This site on an ANR family transcriptional regulator from Bacteroidota poses a problem of mixed chemistry. Its largely helical surface sets tryptophan and tyrosine rings beside acidic and amide side chains, so a binder has to cover nonpolar faces without stranding polar groups away from water. Here an 83-residue helical minibinder is varied in rounds, each starting from the best design so far. All structures and outcomes are predictions from a structural model, plausible but untested by experiment.

Target sequence: MTLTEFNATLKNDKPAAGLHPVAEALWYDAKGNWEQAHNIAQSREGTRDYDRLHAYLHRREGDEWNAGYWYRRAGAAVFAGSLEEEWSELIRTFLAK

Starting binder: SNLTPEQQALYDREHAKGMATINAQEEYYYSNLYKRVAAREARGEPPGPGETLEELAAFVARLRARDEARLERRIAQRVAELD

Structure prediction before any mutation:
Amino acid sequence: MTLTEFNATLKNDKPAAGLHPVAEALWYDAKGNWEQAHNIAQSREGTRDYDRLHAYLHRREGDEWNAGYWYRRAGAAVFAGSLEEEWSELIRTFLAK
Amino acid sequence: SNLTPEQQALYDREHAKGMATINAQEEYYYSNLYKRVAAREARGEPPGPGETLEELAAFVARLRARDEARLERRIAQRVAELD
């Protein structure tokens, strides 16, 4: 699925079938369902990809303390760009696989 | 209790896991807070607004309370799905 196709699904009530769970979480976040996105991040705590998603979600809500914890646990630096740039970087990664 | 044995087992397991994560997050916070305070004091700077020890402790308590409430909601949803 391309990013253009993914963005087109944001008008729908459900995410596309077969998305990587991190991409599914980013779909929920873009739809305004932060809690569902956060639940997905918590489903596999301790995996690099889910901890990276978890960091972004806390950054998005303005919780720099928990964001810092999850960036460190994911082995990543705090993202220097905008929230939109971070979302875009993540979704491109997880739409590719 | 109001929970079935299966529901209670799910609650206990998920609650223990969630509290371990909340405690680890709080430990990370205190580690960095201690470093921030020590650095400020080494520069001879007074605490800024919201940076007294009492104010920072109150903020930590509010953050923990929020995280615990989220954990309880998540577990309640999972208990309700157990069928």

Q: Is the variant with T21W and L63I worth synthesizing if the goal is tighter predicted binding?

A: No, it is expected to bind far worse. Thr21, on the binder's first helix, hydrogen bonds to target Glu45 and rests against target Trp70, while Leu63, on the second helix, only grazes target Asp63, Trp65 and Asn66. The variant cannot be placed reliably on the target. A bulky indole may not fit where a small hydroxyl side chain does, but the two substitutions cannot be judged separately. Neither is kept.

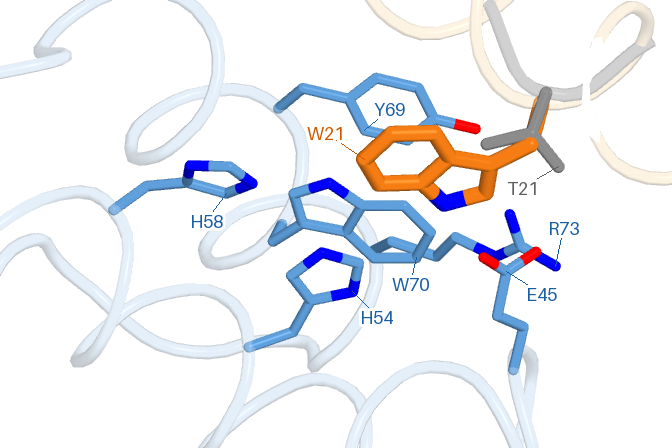
T21W overlaid on the earlier pose near target Glu45, Tyr69 and Trp70, with the old side chain gray, the new one orange and target residues blue. Here and below, any dashes link polar atoms that lie close in one sampled model; the text follows the consensus of the predictions, so the two can differ.

Q: Does the variant with Q25N and R66T bind less well in the model than the best design so far?

A: Yes, it is predicted to bind far less well. Binder Gln25 lies against target Tyr69 and Trp70 and hydrogen bonds to the latter, and binder Arg66 forms salt bridges with target Glu61 and Asp63. Both replacements are shorter, and threonine has no charge. Lost reach or lost charge pairing could explain why no dependable binding arrangement emerges. The starting design stays.

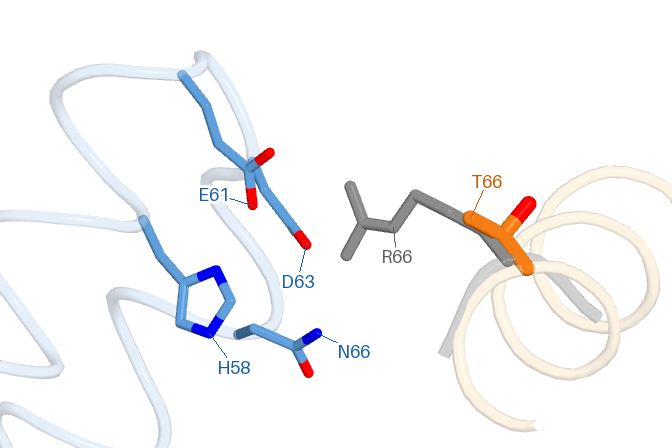
R66T overlaid on the earlier pose, beside target His58, Glu61, Asp63 and Asn66.

Q: What is the expected binding outcome of R74T relative to the best design so far?

A: Binding is predicted to be impaired. Arg74, on the binder's second helix, hydrogen bonds to both the backbone and side chain of target Asn39 and leans on target Gln42. Threonine merely touches Asn39, presumably because it is too short to reach the same hydrogen bond partners. Arginine is retained.

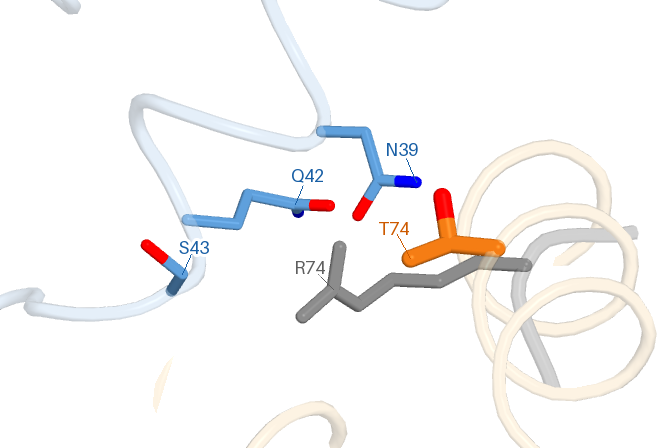
R74T with target Asn39, Gln42 and Ser43.

Q: If Q25Y goes into the binder, is the complex more or less stable?

A: Much less stable, by prediction. Binder Gln25 fits against target Tyr69 and Trp70, with an amide that can accept a hydrogen bond from the indole. With tyrosine there, the model finds no convincing complex. Since this substitution comes alone, position 25 is itself sensitive, probably because a large, rigid ring cannot reproduce that fit. It is discarded.

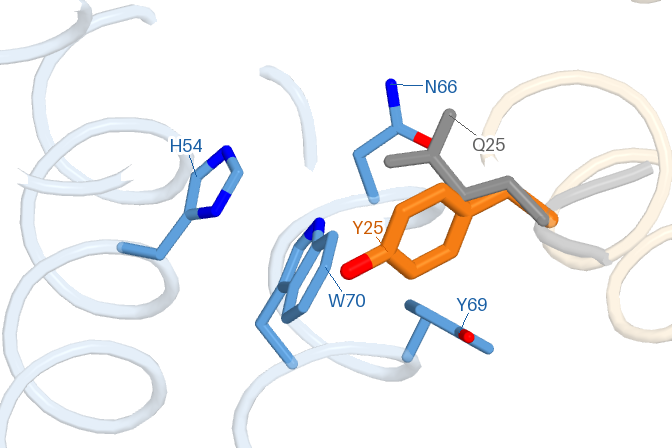
Q25Y overlaid on the earlier pose, among target His54, Asn66, Tyr69 and Trp70.

Q: Judging by predicted binding, is the variant carrying R66H and D67L worth making?

A: No, it is expected to bind far worse. Histidine is shorter than binder Arg66 and mostly neutral, so it is unlikely to preserve the salt bridges to target Glu61 and Asp63. Leucine removes the negative charge that binder Asp67 holds near target Asp63, but cannot make its hydrogen bond to target Asn66. The variant has no trustworthy bound structure, so these costs are inferred. Both substitutions are dropped.

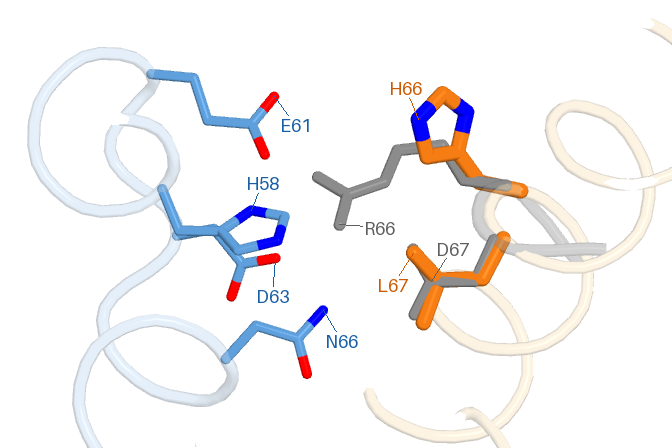
R66H and D67L overlaid on the earlier pose, near target Glu61, Asp63 and Asn66.

Q: With Y28W and R74F, is the binder expected to hold the target less well than the best design so far?

A: Yes, less well in the model. On the binder's first helix, Trp28 still covers target Gly68, Tyr69 and Arg72, but lacks the tyrosine's hydrogen bond to the Gly68 backbone. Binder Phe74 lies against target Asn39, Gln42 and Ser43 without arginine's hydrogen bonds. Elsewhere, binder Gln25 switches its hydrogen bond from target Trp70 to Asn66, and binder Asp67 disengages from target Asp63 and Asn66. Added ring surface apparently does not repay the lost polar contacts, and the pair is set aside.

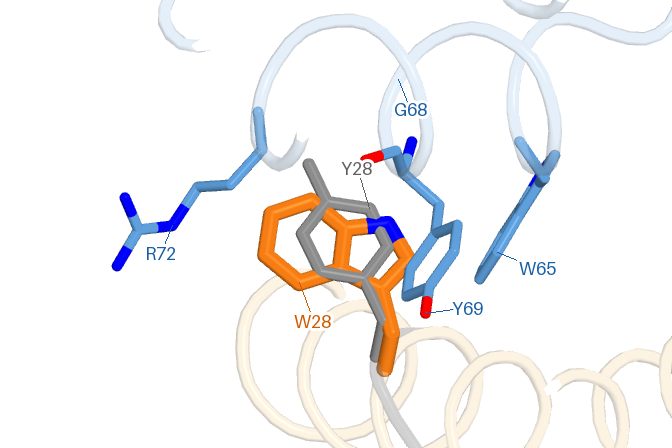
Y28W with target Trp65, Gly68, Tyr69 and Arg72.

Q: How is L56F expected to affect binding relative to the best design so far?

A: Binding is predicted to improve. Leu56, on the binder's second helix, makes no lasting contact with the target, whereas phenylalanine reaches target Trp65. Covering more of that indole with an aromatic ring is a plausible source of the gain. Binder Asp67 also loses both its unfavorable closeness to target Asp63 and its hydrogen bond to target Asn66. L56F is carried forward.

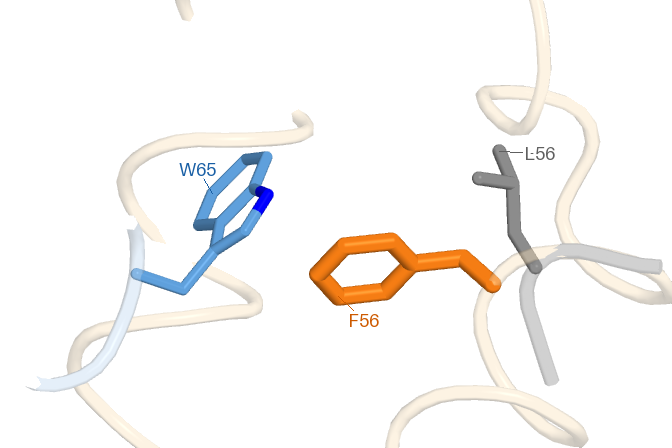
L56F with target Trp65.

Q: Would Q25V and R73T together make the complex more or less stable?

A: Less stable, according to the model. In the best design so far, binder Gln25 touches target Tyr69 and hydrogen bonds to target Asn66, and valine keeps only the Tyr69 contact. Binder Arg73 forms a salt bridge with target Glu35, while threonine finds no regular partner. Hydrogen bonds from binder Tyr29 to target Asn66 and binder Gln77 to target Asn39 also disappear. The polar losses probably add up, and neither substitution is kept.

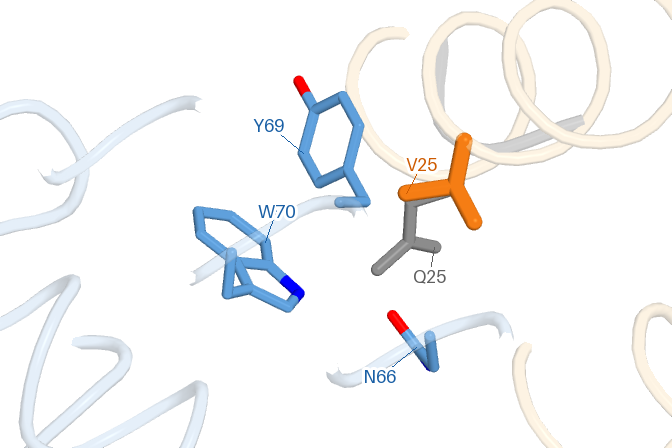
Q25V with target Asn66, Tyr69 and Trp70.

Q: Is the variant with F59L and Q77R worth synthesizing, going by its expected affinity?

A: Yes, it is likely worth it, as predicted binding improves. On the binder's second helix, Leu59 keeps phenylalanine's contact with target Trp65, and Arg77 keeps glutamine's hydrogen bond to target Asn39. Further hydrogen bonds appear from binder Asp67 to target Asn66 and binder Arg74 to target Asn39. The helix may sit better, though the substituted residues' own contacts do not explain the gain. Both go forward, with neither credited alone.

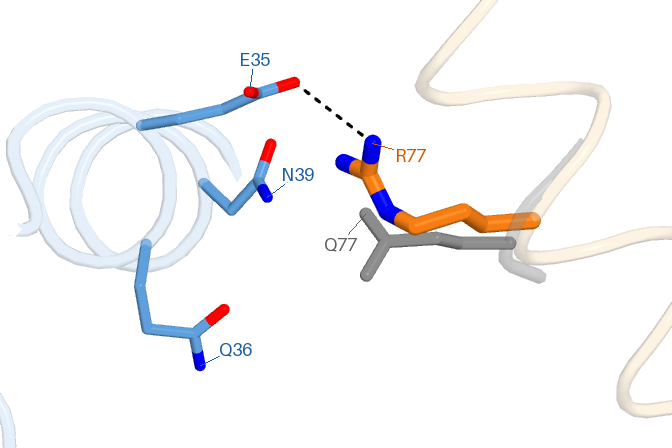
Q77R with target Glu35, Gln36 and Asn39.

Q: Is the variant with N32V and R70F computed to bind less well than the best design so far?

A: Yes, far less well by prediction. Val32, on the binder's first helix, touches target Trp65 as asparagine does. Binder Phe70 keeps arginine's contact with target Trp34 and adds target His38, but gives up the salt bridge to target Glu61. Among other shifts, binder Leu63 meets Trp65, while binder Arg36 loses a salt bridge to target Glu64. The missing charge pairs may outweigh the added packing, and the variant is dropped.

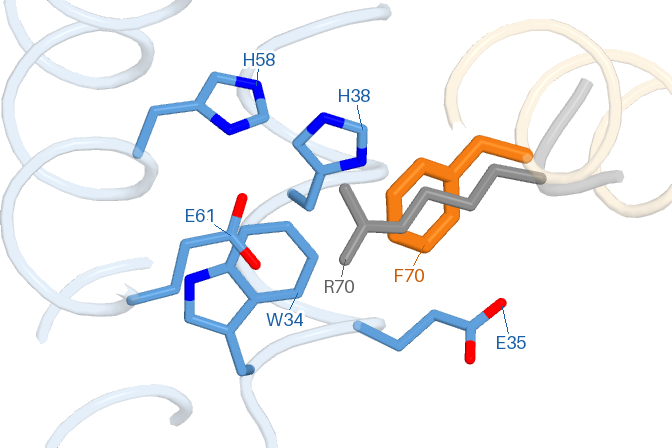
R70F with target Trp34, His38 and Glu61.

Q: What binding outcome is expected for N32E relative to the best design so far?

A: Predicted binding is comparable. Glutamate at binder position 32 rests on target Trp65 just as asparagine does, which suggests that this contact does not need an amide. Binder Gln25, Asp67 and Arg74 each lose a hydrogen bond, so the contacts do not fully explain the even result. The best design so far is unchanged.

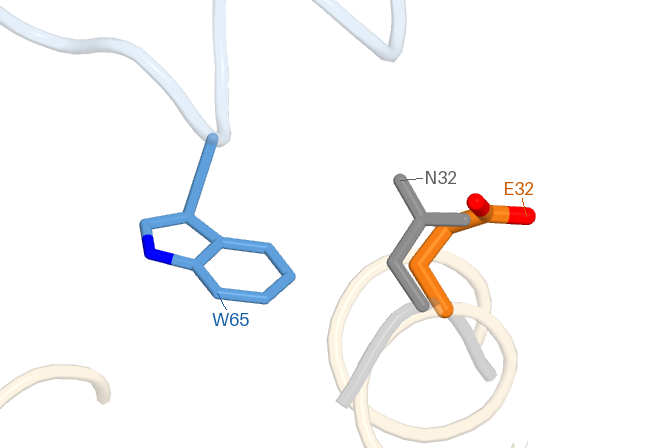
N32E with target Trp65.

Q: If R66M goes into the binder, does the complex become more or less stable?

A: It is computed to be far less stable. Methionine retains much of binder Arg66's length and flexibility but cannot form its salt bridges with target Glu61 and Asp63, and no reliable bound arrangement is found. This lone substitution points to the charged tip as the essential feature, consistent with the earlier variants containing threonine or histidine here. Arg66 stays.

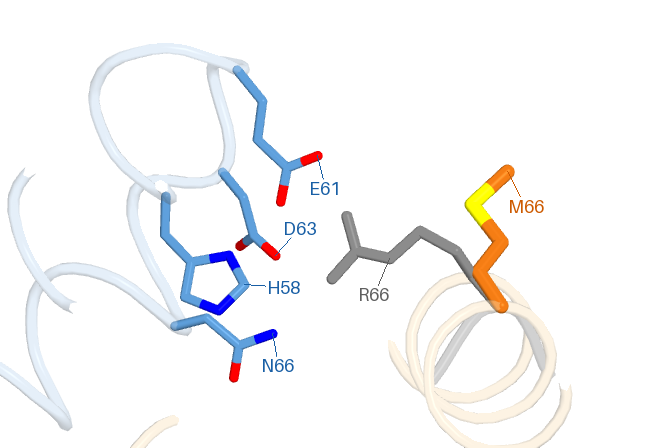
R66M overlaid on the earlier pose, beside target His58, Glu61, Asp63 and Asn66.

Q: If higher predicted affinity is the goal, does Y28W with R77K merit synthesis?

A: No, it is predicted to bind worse. Binder Trp28 keeps the contacts with target Gly68, Tyr69 and Arg72 and adds Trp65. Binder Lys77 hydrogen bonds to target Gln36 instead of Asn39. Binder Arg74 also loses its bonds to Asn39, and binder Gln25 its bond to target Trp70. The loosened hold on Asn39 may be responsible, although tryptophan could contribute. Neither substitution is adopted.

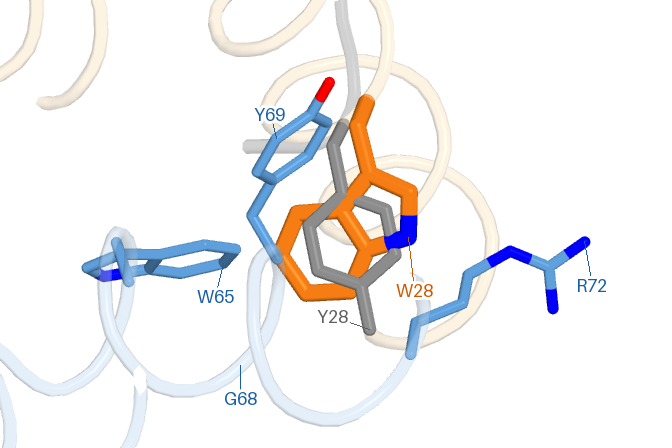
Y28W beside target Trp65, Gly68, Tyr69 and Arg72.

Q: Is the R70H variant expected to bind the target less well than the best design so far?

A: Yes, its modelled binding is far weaker. Binder Arg70 both lies against target Trp34 and pairs with target Glu61. Histidine only brushes target Trp34, Glu35 and His38, and binder Arg74 loses its hydrogen bonds to target Asn39. As with phenylalanine earlier, a ring seems unable to replace arginine's combination of reach and charge. Arg70 remains.

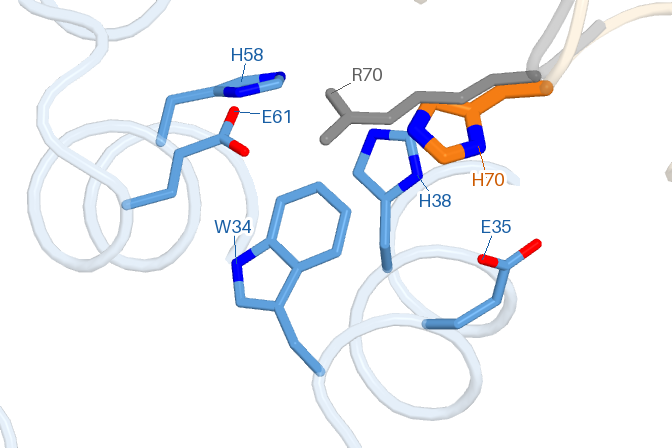
R70H with target Trp34, Glu35, His38 and Glu61.

Q: What is the expected effect of Y28Q on binding, compared with the best design so far?

A: Modelled binding is severely impaired. Binder Tyr28 spreads across target Gly68, Tyr69 and Arg72, and with glutamine the binder cannot be positioned with any certainty. Glycine leaves an open spot on the target helix, which a flat ring probably covers better than a flexible amide. That fits the milder losses of the tryptophan-containing variants. Tyrosine is kept.

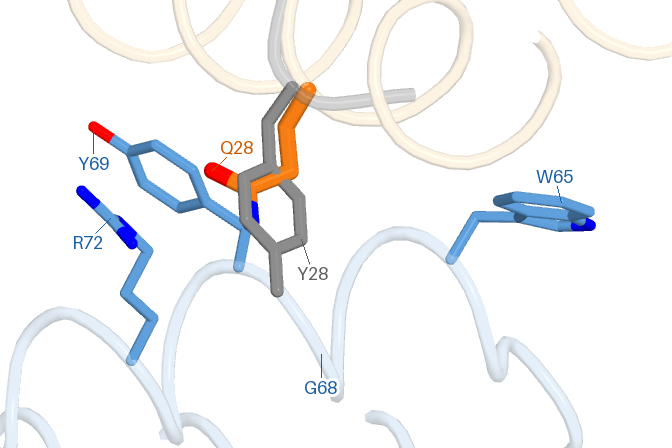
Y28Q overlaid on the earlier pose, near target Trp65, Gly68, Tyr69 and Arg72.

Q: With Y29Q and N32E in the binder, would the complex be more or less stable?

A: More stable, the model predicts. On the binder's first helix, Gln29 keeps tyrosine's hydrogen bond to target Asn66 but sheds its packing against target Trp65 and Asn66. Binder Glu32 still touches Trp65, and binder Gln25 now rests against Asn66 instead of hydrogen bonding to it. Because N32E alone changes little, the gain probably comes from Y29Q or from the combination, perhaps through reduced crowding. Both substitutions are kept.

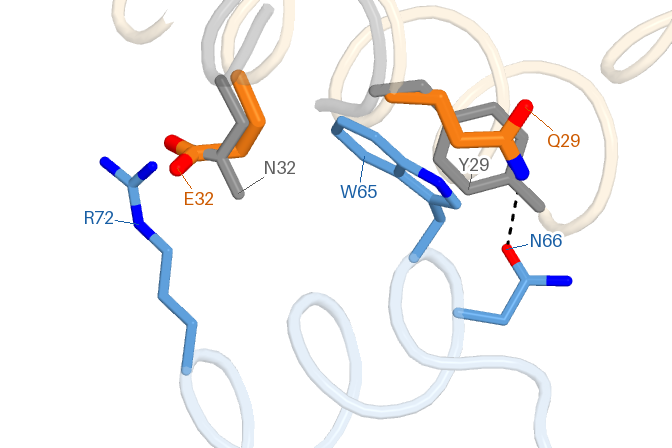
Y29Q and N32E with target Trp65, Asn66 and Arg72.

The best design overall carries Y29Q, N32E, L56F, F59L and Q77R, and is predicted to bind far better than the starting binder, with a confidently modelled interface.

Final binder: SNLTPEQQALYDREHAKGMATINAQEEYQYSELYKRVAAREARGEPPGPGETLEEFAALVARLRARDEARLERRIARRVAELD

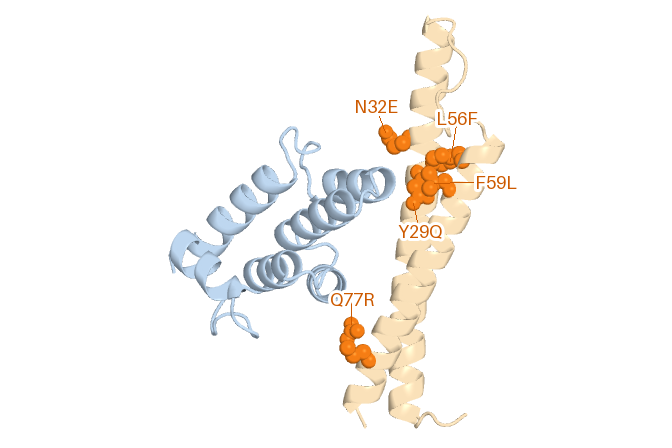
The whole final complex, with the target pale blue, the binder pale orange and the side chains that differ from the start as orange spheres.

Against this target, the predictions favor a row of arginines along the binder's second helix: Arg66 for target Glu61 and Asp63, Arg70 for target Glu61 and Trp34, and Arg74 for target Asn39 and Gln42. Binder Arg73 and Arg77 extend the row to target Glu35 and Asn39, though their support comes only from paired substitutions. On the first helix, the predictions favor tyrosine at 28 over target Gly68, glutamine at 25 against target Tyr69 and Trp70 and, less certainly, a small polar residue at 21 near target Glu45.

Around target Trp65 they favor phenylalanine at binder position 56, allow either asparagine or glutamate at 32, and prefer glutamine at 29, at least alongside Glu32, bonding to target Asn66. They argue against shortening or neutralizing the central arginines, putting a bulky ring at 25, removing the ring at 28, and trading salt bridges or hydrogen bonds for extra aromatic surface.